The surface this binder covers on its target, a DUF306 domain-containing protein, takes in the face of a β-sheet, an extended loop beside it with backbone free for pairing, and part of a neighbouring helix. The binder is a 65-residue minibinder. Every structure described here, and every gain, loss or lack of change, is a computational estimate rather than a measurement.

Target sequence: MKKLCALFLGLMLAACSKDPASQIKGNDYILLDAPEGMEISLSFDAEAPKFYGQAVNRYFGNYELNGDKIKFSAIGSTMMAAPEPMMKAETEYFKNLGNIETVSFEDGNLVLKGGDTTLKFEQVDPE

Starting binder sequence: QNRREEIYRQFEEQIEQIEDEDMRESARAAVEDLLSQPYPPGRLPIRLFDDNGNEEYYLYVIVEQ

The binder's second helix lies across target F60, with salt bridges from binder E25 to target K50 and from binder D33 to target R58. Its first strand pairs with the target loop, binder P45, R47 and F49 making backbone hydrogen bonds to target M79, S77 and I75 respectively. Each step edits the parent sequence, meaning the best binder so far.

The first edit is S26Q, at a helix serine that hydrogen-bonds to the backbone of target A74. Predicted affinity decreases sharply, and the model cannot place the binder reliably. A serine reaching the backbone suggests a close approach, probably too close for glutamine.

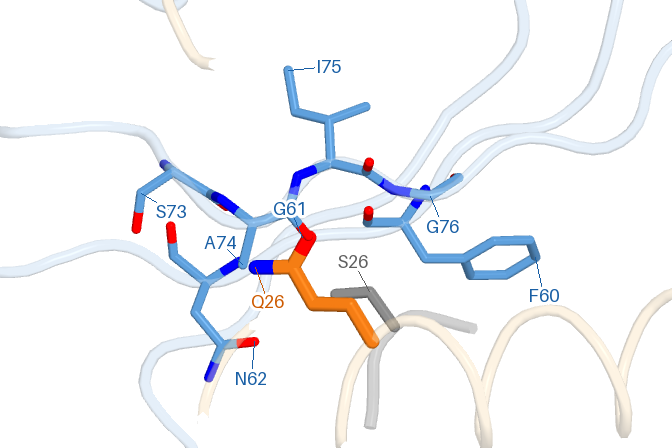
S26Q overlaid on the parent pose, with the old side chain gray, the new one orange, and target residues, including F60 and A74, blue. Here and below, any dashes link polar atoms that lie close in one sampled model; some don't hold up in repeat predictions, and the text doesn't count them.

A30P/G53A changes a helix alanine resting on target F60 and a loop glycine that grazes target F94, K95 and G98. By the model, this variant is much less likely to bind, and it is dropped. Proline probably disrupts the helix, though the glycine edit may contribute.

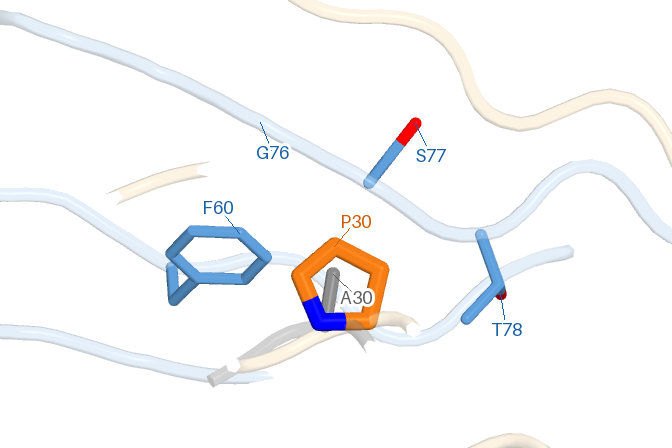
A30P beside target F60, G76, S77 and T78.

In D22T/A30F/P45T/D51R, the original residues contact target N62, F60, M79 and K71 respectively. Predicted affinity falls steeply. There is no dependable complex to inspect; phenylalanine may crowd target F60, but any of the four edits could be responsible.

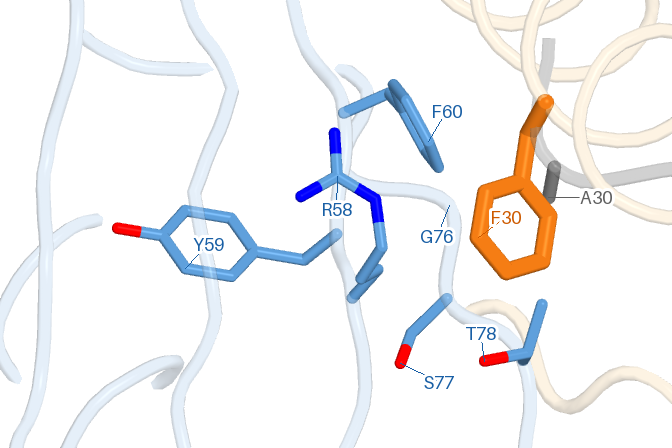
A30F overlaid on the parent pose near target R58, F60 and T78.

L34F replaces a helix leucine that only brushes target T78. Predicted affinity decreases, so leucine stays. The phenylalanine finds no lasting contact, while binder I46 loses target T78 and binder E25 gains a hydrogen bond to target N62. The ring may shift the binder a little, but these contacts do not clearly explain the loss.

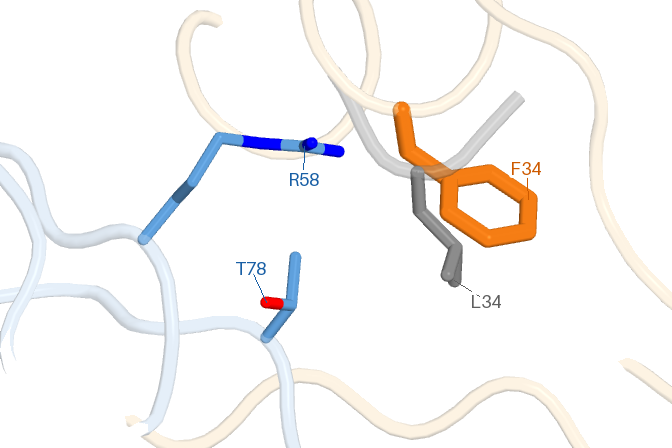
L34F with target R58 and T78.

I46L/I62E alters a first-strand residue lying against target T78 and a second-strand residue with no stable target contact. Predicted affinity is essentially unchanged, and the parent sequence is kept. Leucine still meets target T78 and the glutamate stays out of the interface, as one might expect for a conservative swap paired with a peripheral one.

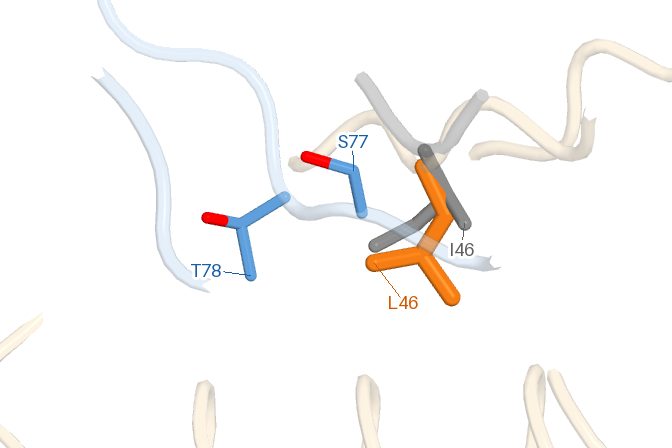
I46L next to target S77 and T78.

The next step is R47M/G53A. Besides its backbone pairing, binder R47 leans on target M79 and hydrogen-bonds to target T91, while binder G53 skims the target helix. The variant is far less likely to bind, by the model, and its placement is uncertain. Losing the positive charge could matter, as could losing glycine's flexibility, since neither edit is tested alone.

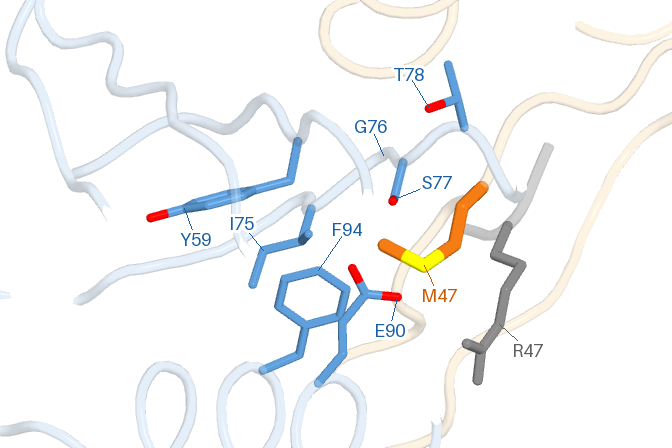
R47M overlaid on the parent pose near target S77, E90 and F94.

L48E/F49S replaces a leucine in light contact with target I75 and G76, and the phenylalanine that nestles against target I75 and F94. A large decrease in predicted affinity follows, with no well-defined complex. Two polar replacements probably strip away hydrophobic packing that supports the strand pairing.

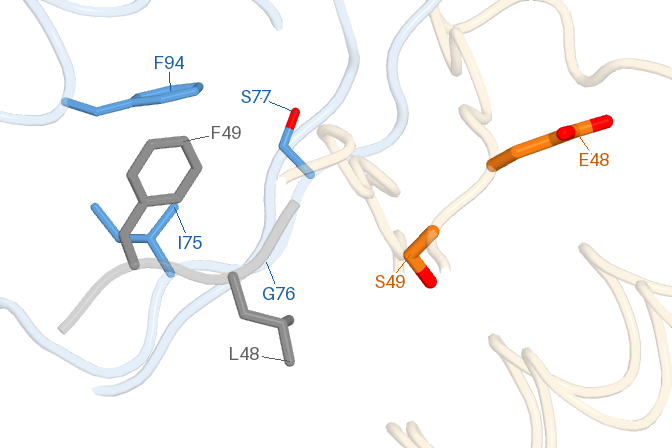
L48E and F49S overlaid on the parent pose with target I75, G76, S77 and F94.

D22S/E25Q/S26F/P45M edits residues that meet target N62, K50, A74 and M79, in that order. Predicted affinity drops far below that of the parent sequence, and no pose can be trusted. Given the glutamine result, a ring at binder position 26 is the natural suspect, although it is not isolated here.

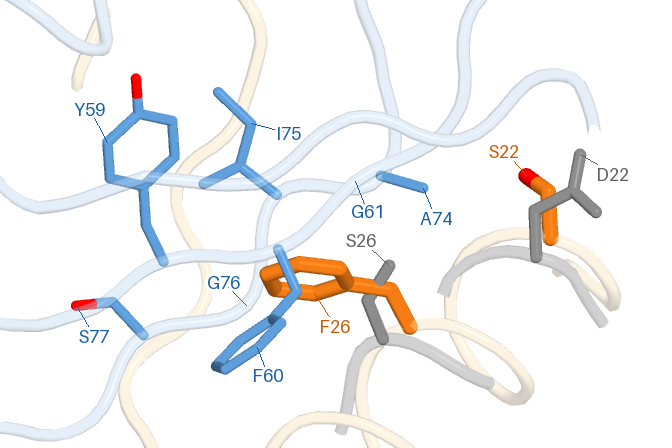
S26F and D22S overlaid on the parent pose near target F60, G61 and A74.

With S26Y/A29I/R47Q/N52H, the serine at target A74 and the arginine at target M79 and T91 both change, along with an alanine on target F60 and a loop asparagine at the fringe of the target helix. The model makes binding much less likely. Without a credible structure, I can only suggest that tyrosine is too large or that the strand misses its charge.

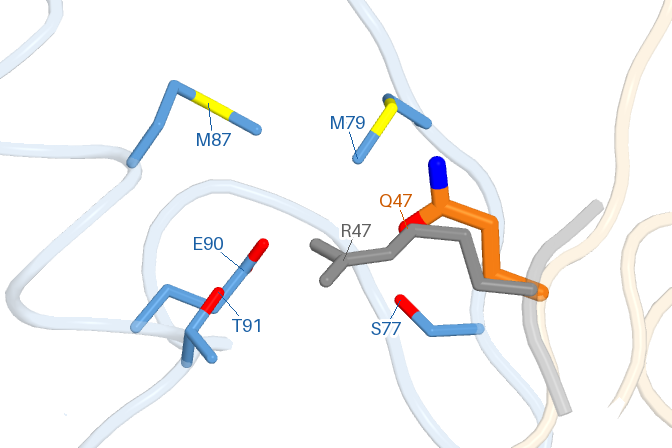
R47Q overlaid on the parent pose among target S77, M79, E90 and T91.

M23Y/A30F/Q37S/N52K replaces two helix residues seated on target A74 and F60, and two loop residues with glancing contacts, including target R58 and K71 respectively. Predicted affinity decreases greatly, and the binder has no settled position. The new aromatic rings may hold the helix away from the target.

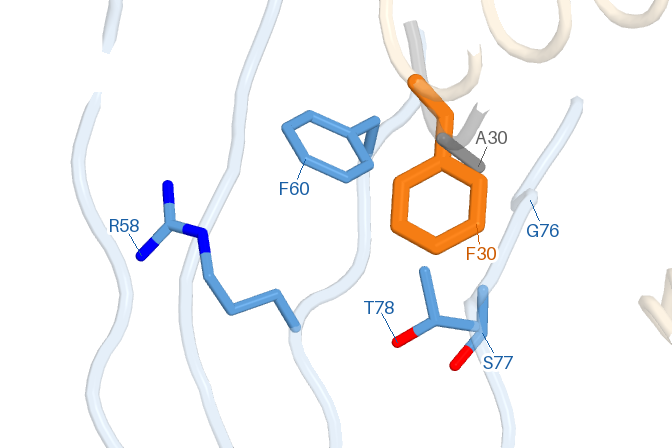
A30F overlaid on the parent pose beside target F60, G76 and S77.

S26A/A30K addresses the hydrogen bond to target A74 and the small contact with target F60 together. This variant too is far less likely to bind, by the model, and gives no reliable contacts. Alanine lacks the hydroxyl, and lysine brings a long, charged chain to an aromatic surface; either could account for it.

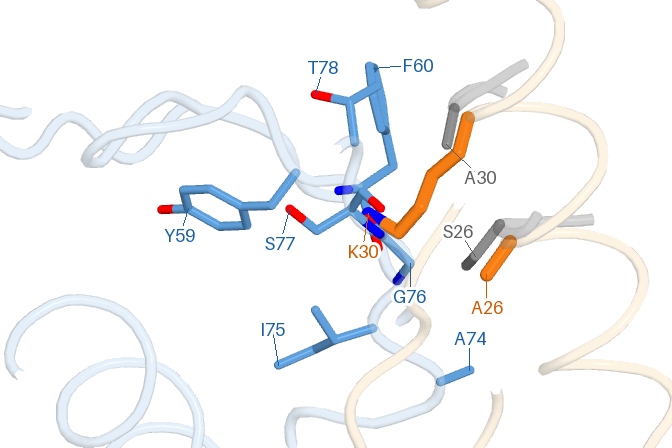
S26A and A30K overlaid on the parent pose with target F60, A74 and T78.

E25Q/S26F changes the glutamate bridging to target K50 and the serine bonded to target A74. Predicted affinity decreases heavily, leaving the pose unresolved. This pair is therefore damaging even without its earlier companions, plausibly through crowding and the loss of both polar interactions.

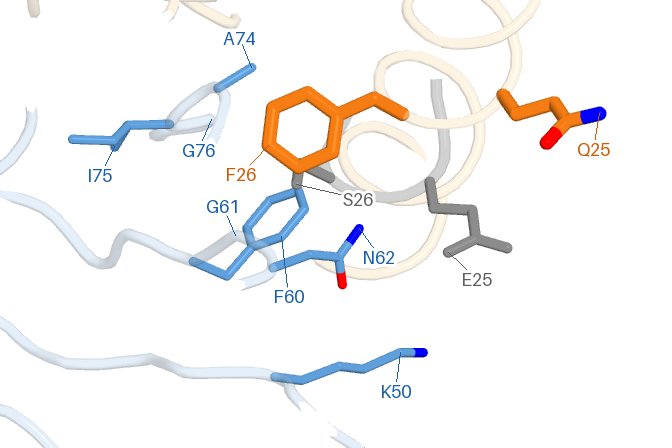
E25Q and S26F near target K50, F60, N62 and A74.

In D33L/D51R, the first aspartate forms the salt bridge to target R58 and touches target F60, and the second has a backbone hydrogen bond with target K71. Binding becomes much less likely in the model, which offers no convincing complex. Both acids sit by basic target residues, so removing one charge and reversing the other probably spoils the electrostatic match. The starting design is still the parent sequence.

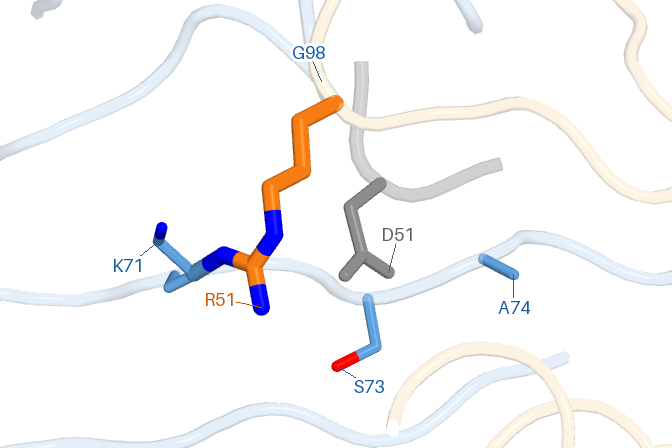
D51R with target K71, S73, A74 and G98.

R47K replaces the arginine that pairs with target S77, rests on target M79 and hydrogen-bonds to target T91. Predicted affinity increases, and the variant becomes the parent sequence. Lysine keeps the first two interactions and gives up the third. Elsewhere, binder D51 settles against target K71 and binder I46 leaves target T78. The contacts do not readily explain the gain, though a slimmer side chain that keeps the charge may fit more easily.

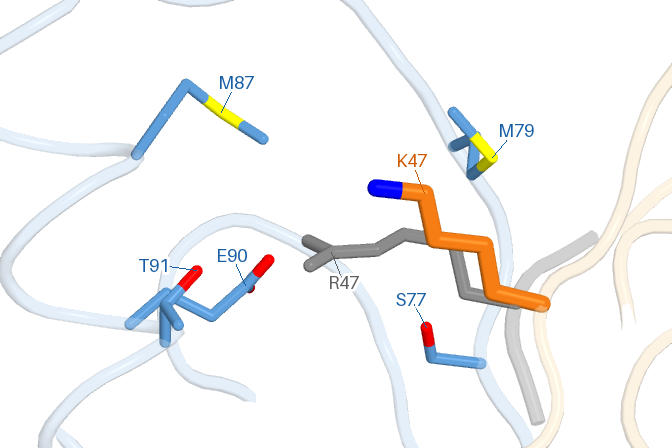
R47K among target S77, M79, M87, E90 and T91.

N2S/A29R/A30V/E55I combines two loop positions lacking stable target contacts with the two helix alanines on target F60, the second now also touching target S77. By the model the variant is more likely to bind, and all four edits are carried forward. Binder R29 lies along target K50 and F60 and hydrogen-bonds to the backbone of target F51 and G61. Binder V30 reaches target F60, G76, S77 and T78. In addition, binder L34 now meets target T78, and binder D51 forms a salt bridge with target K71. The helix edits are the likeliest contributors, with valine perhaps filling a space too small for phenylalanine or lysine, but no edit can be credited individually.

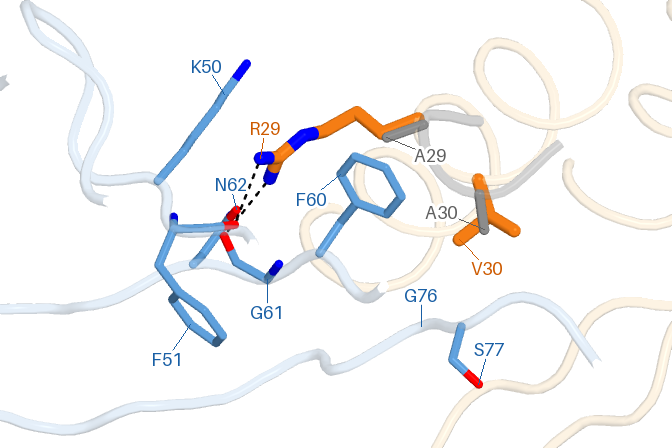
A29R and A30V with target K50, F51, F60, G61, G76 and S77.

S26G/L48I/F49Q/D51E changes the serine bonded to target A74, the leucine skirting target I75 and G76, the phenylalanine on target I75 and F94, and the aspartate paired with target K71. Predicted affinity decreases, and the edits are discarded. The binder adopts a different pose. Its Q49 takes over the contacts that its K47 had with target S77 and M79, and its E51 pairs with target I75. Binder I48 meets target F60, which binder G26 hardly reaches. The strand appears to slip by two residues, perhaps because the phenylalanine no longer fixes its register.

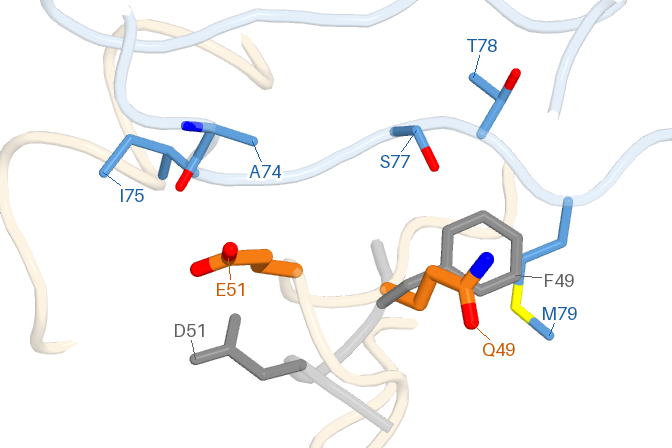
F49Q and D51E near target A74, I75, S77 and M79, with the parent binder overlaid on the variant's pose.

L34R/P45A replaces the leucine against target T78 and the proline against target M79. Predicted affinity increases, and both edits are kept. The new residues touch the same partners, so the contacts leave the gain unexplained. Arginine may suit a partly exposed helix position, or alanine may let the strand relax.

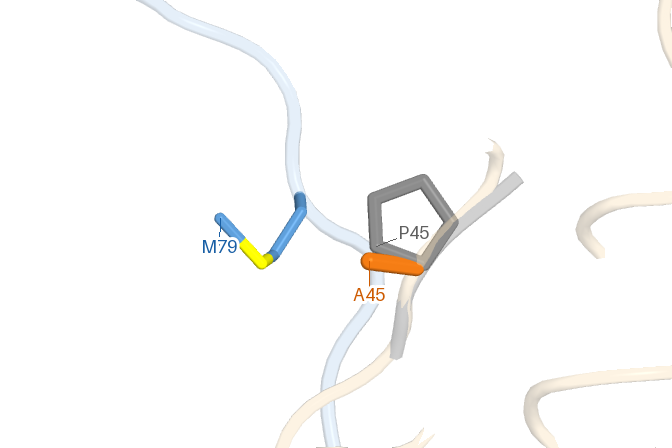
P45A beside target M79.

That last variant is the best design overall, carrying N2S/A29R/A30V/L34R/P45A/R47K/E55I. Its interface is modelled with confidence, and its predicted affinity is far above that of the starting design.

Final binder sequence: QSRREEIYRQFEEQIEQIEDEDMRESARRVVEDRLSQPYPPGRLAIKLFDDNGNIEYYLYVIVEQ

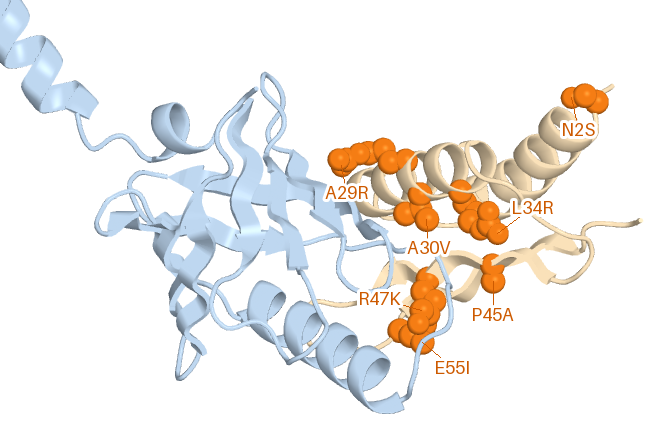
The whole final complex, with the target pale blue, the binder pale orange, and side chains that differ from the start as orange spheres.

For this target, the predictions favor a helix fitted closely over target F60 and a strand paired with target I75 and S77. On the binder helix, that means serine at 26 for the backbone of target A74, and a compact hydrophobic residue such as valine at 30, together with arginine at 29 to reach the sheet backbone. On the binder strand, they favor lysine over arginine at 47, and the best designs keep phenylalanine at 49 against target I75 and F94. They also keep acids at binder positions 25, 33 and 51, facing target K50, R58 and K71, while arginine at binder 34 and alanine at 45 are favored as a pair.

The clearest things to avoid in the binder are glutamine at 26 and phenylalanine at 34, each tested alone. Combined edits argue, less directly, against other replacements of S26, against proline, phenylalanine or lysine at 30, against polar residues at 49, and against removing or reversing the acidic charges that face the target.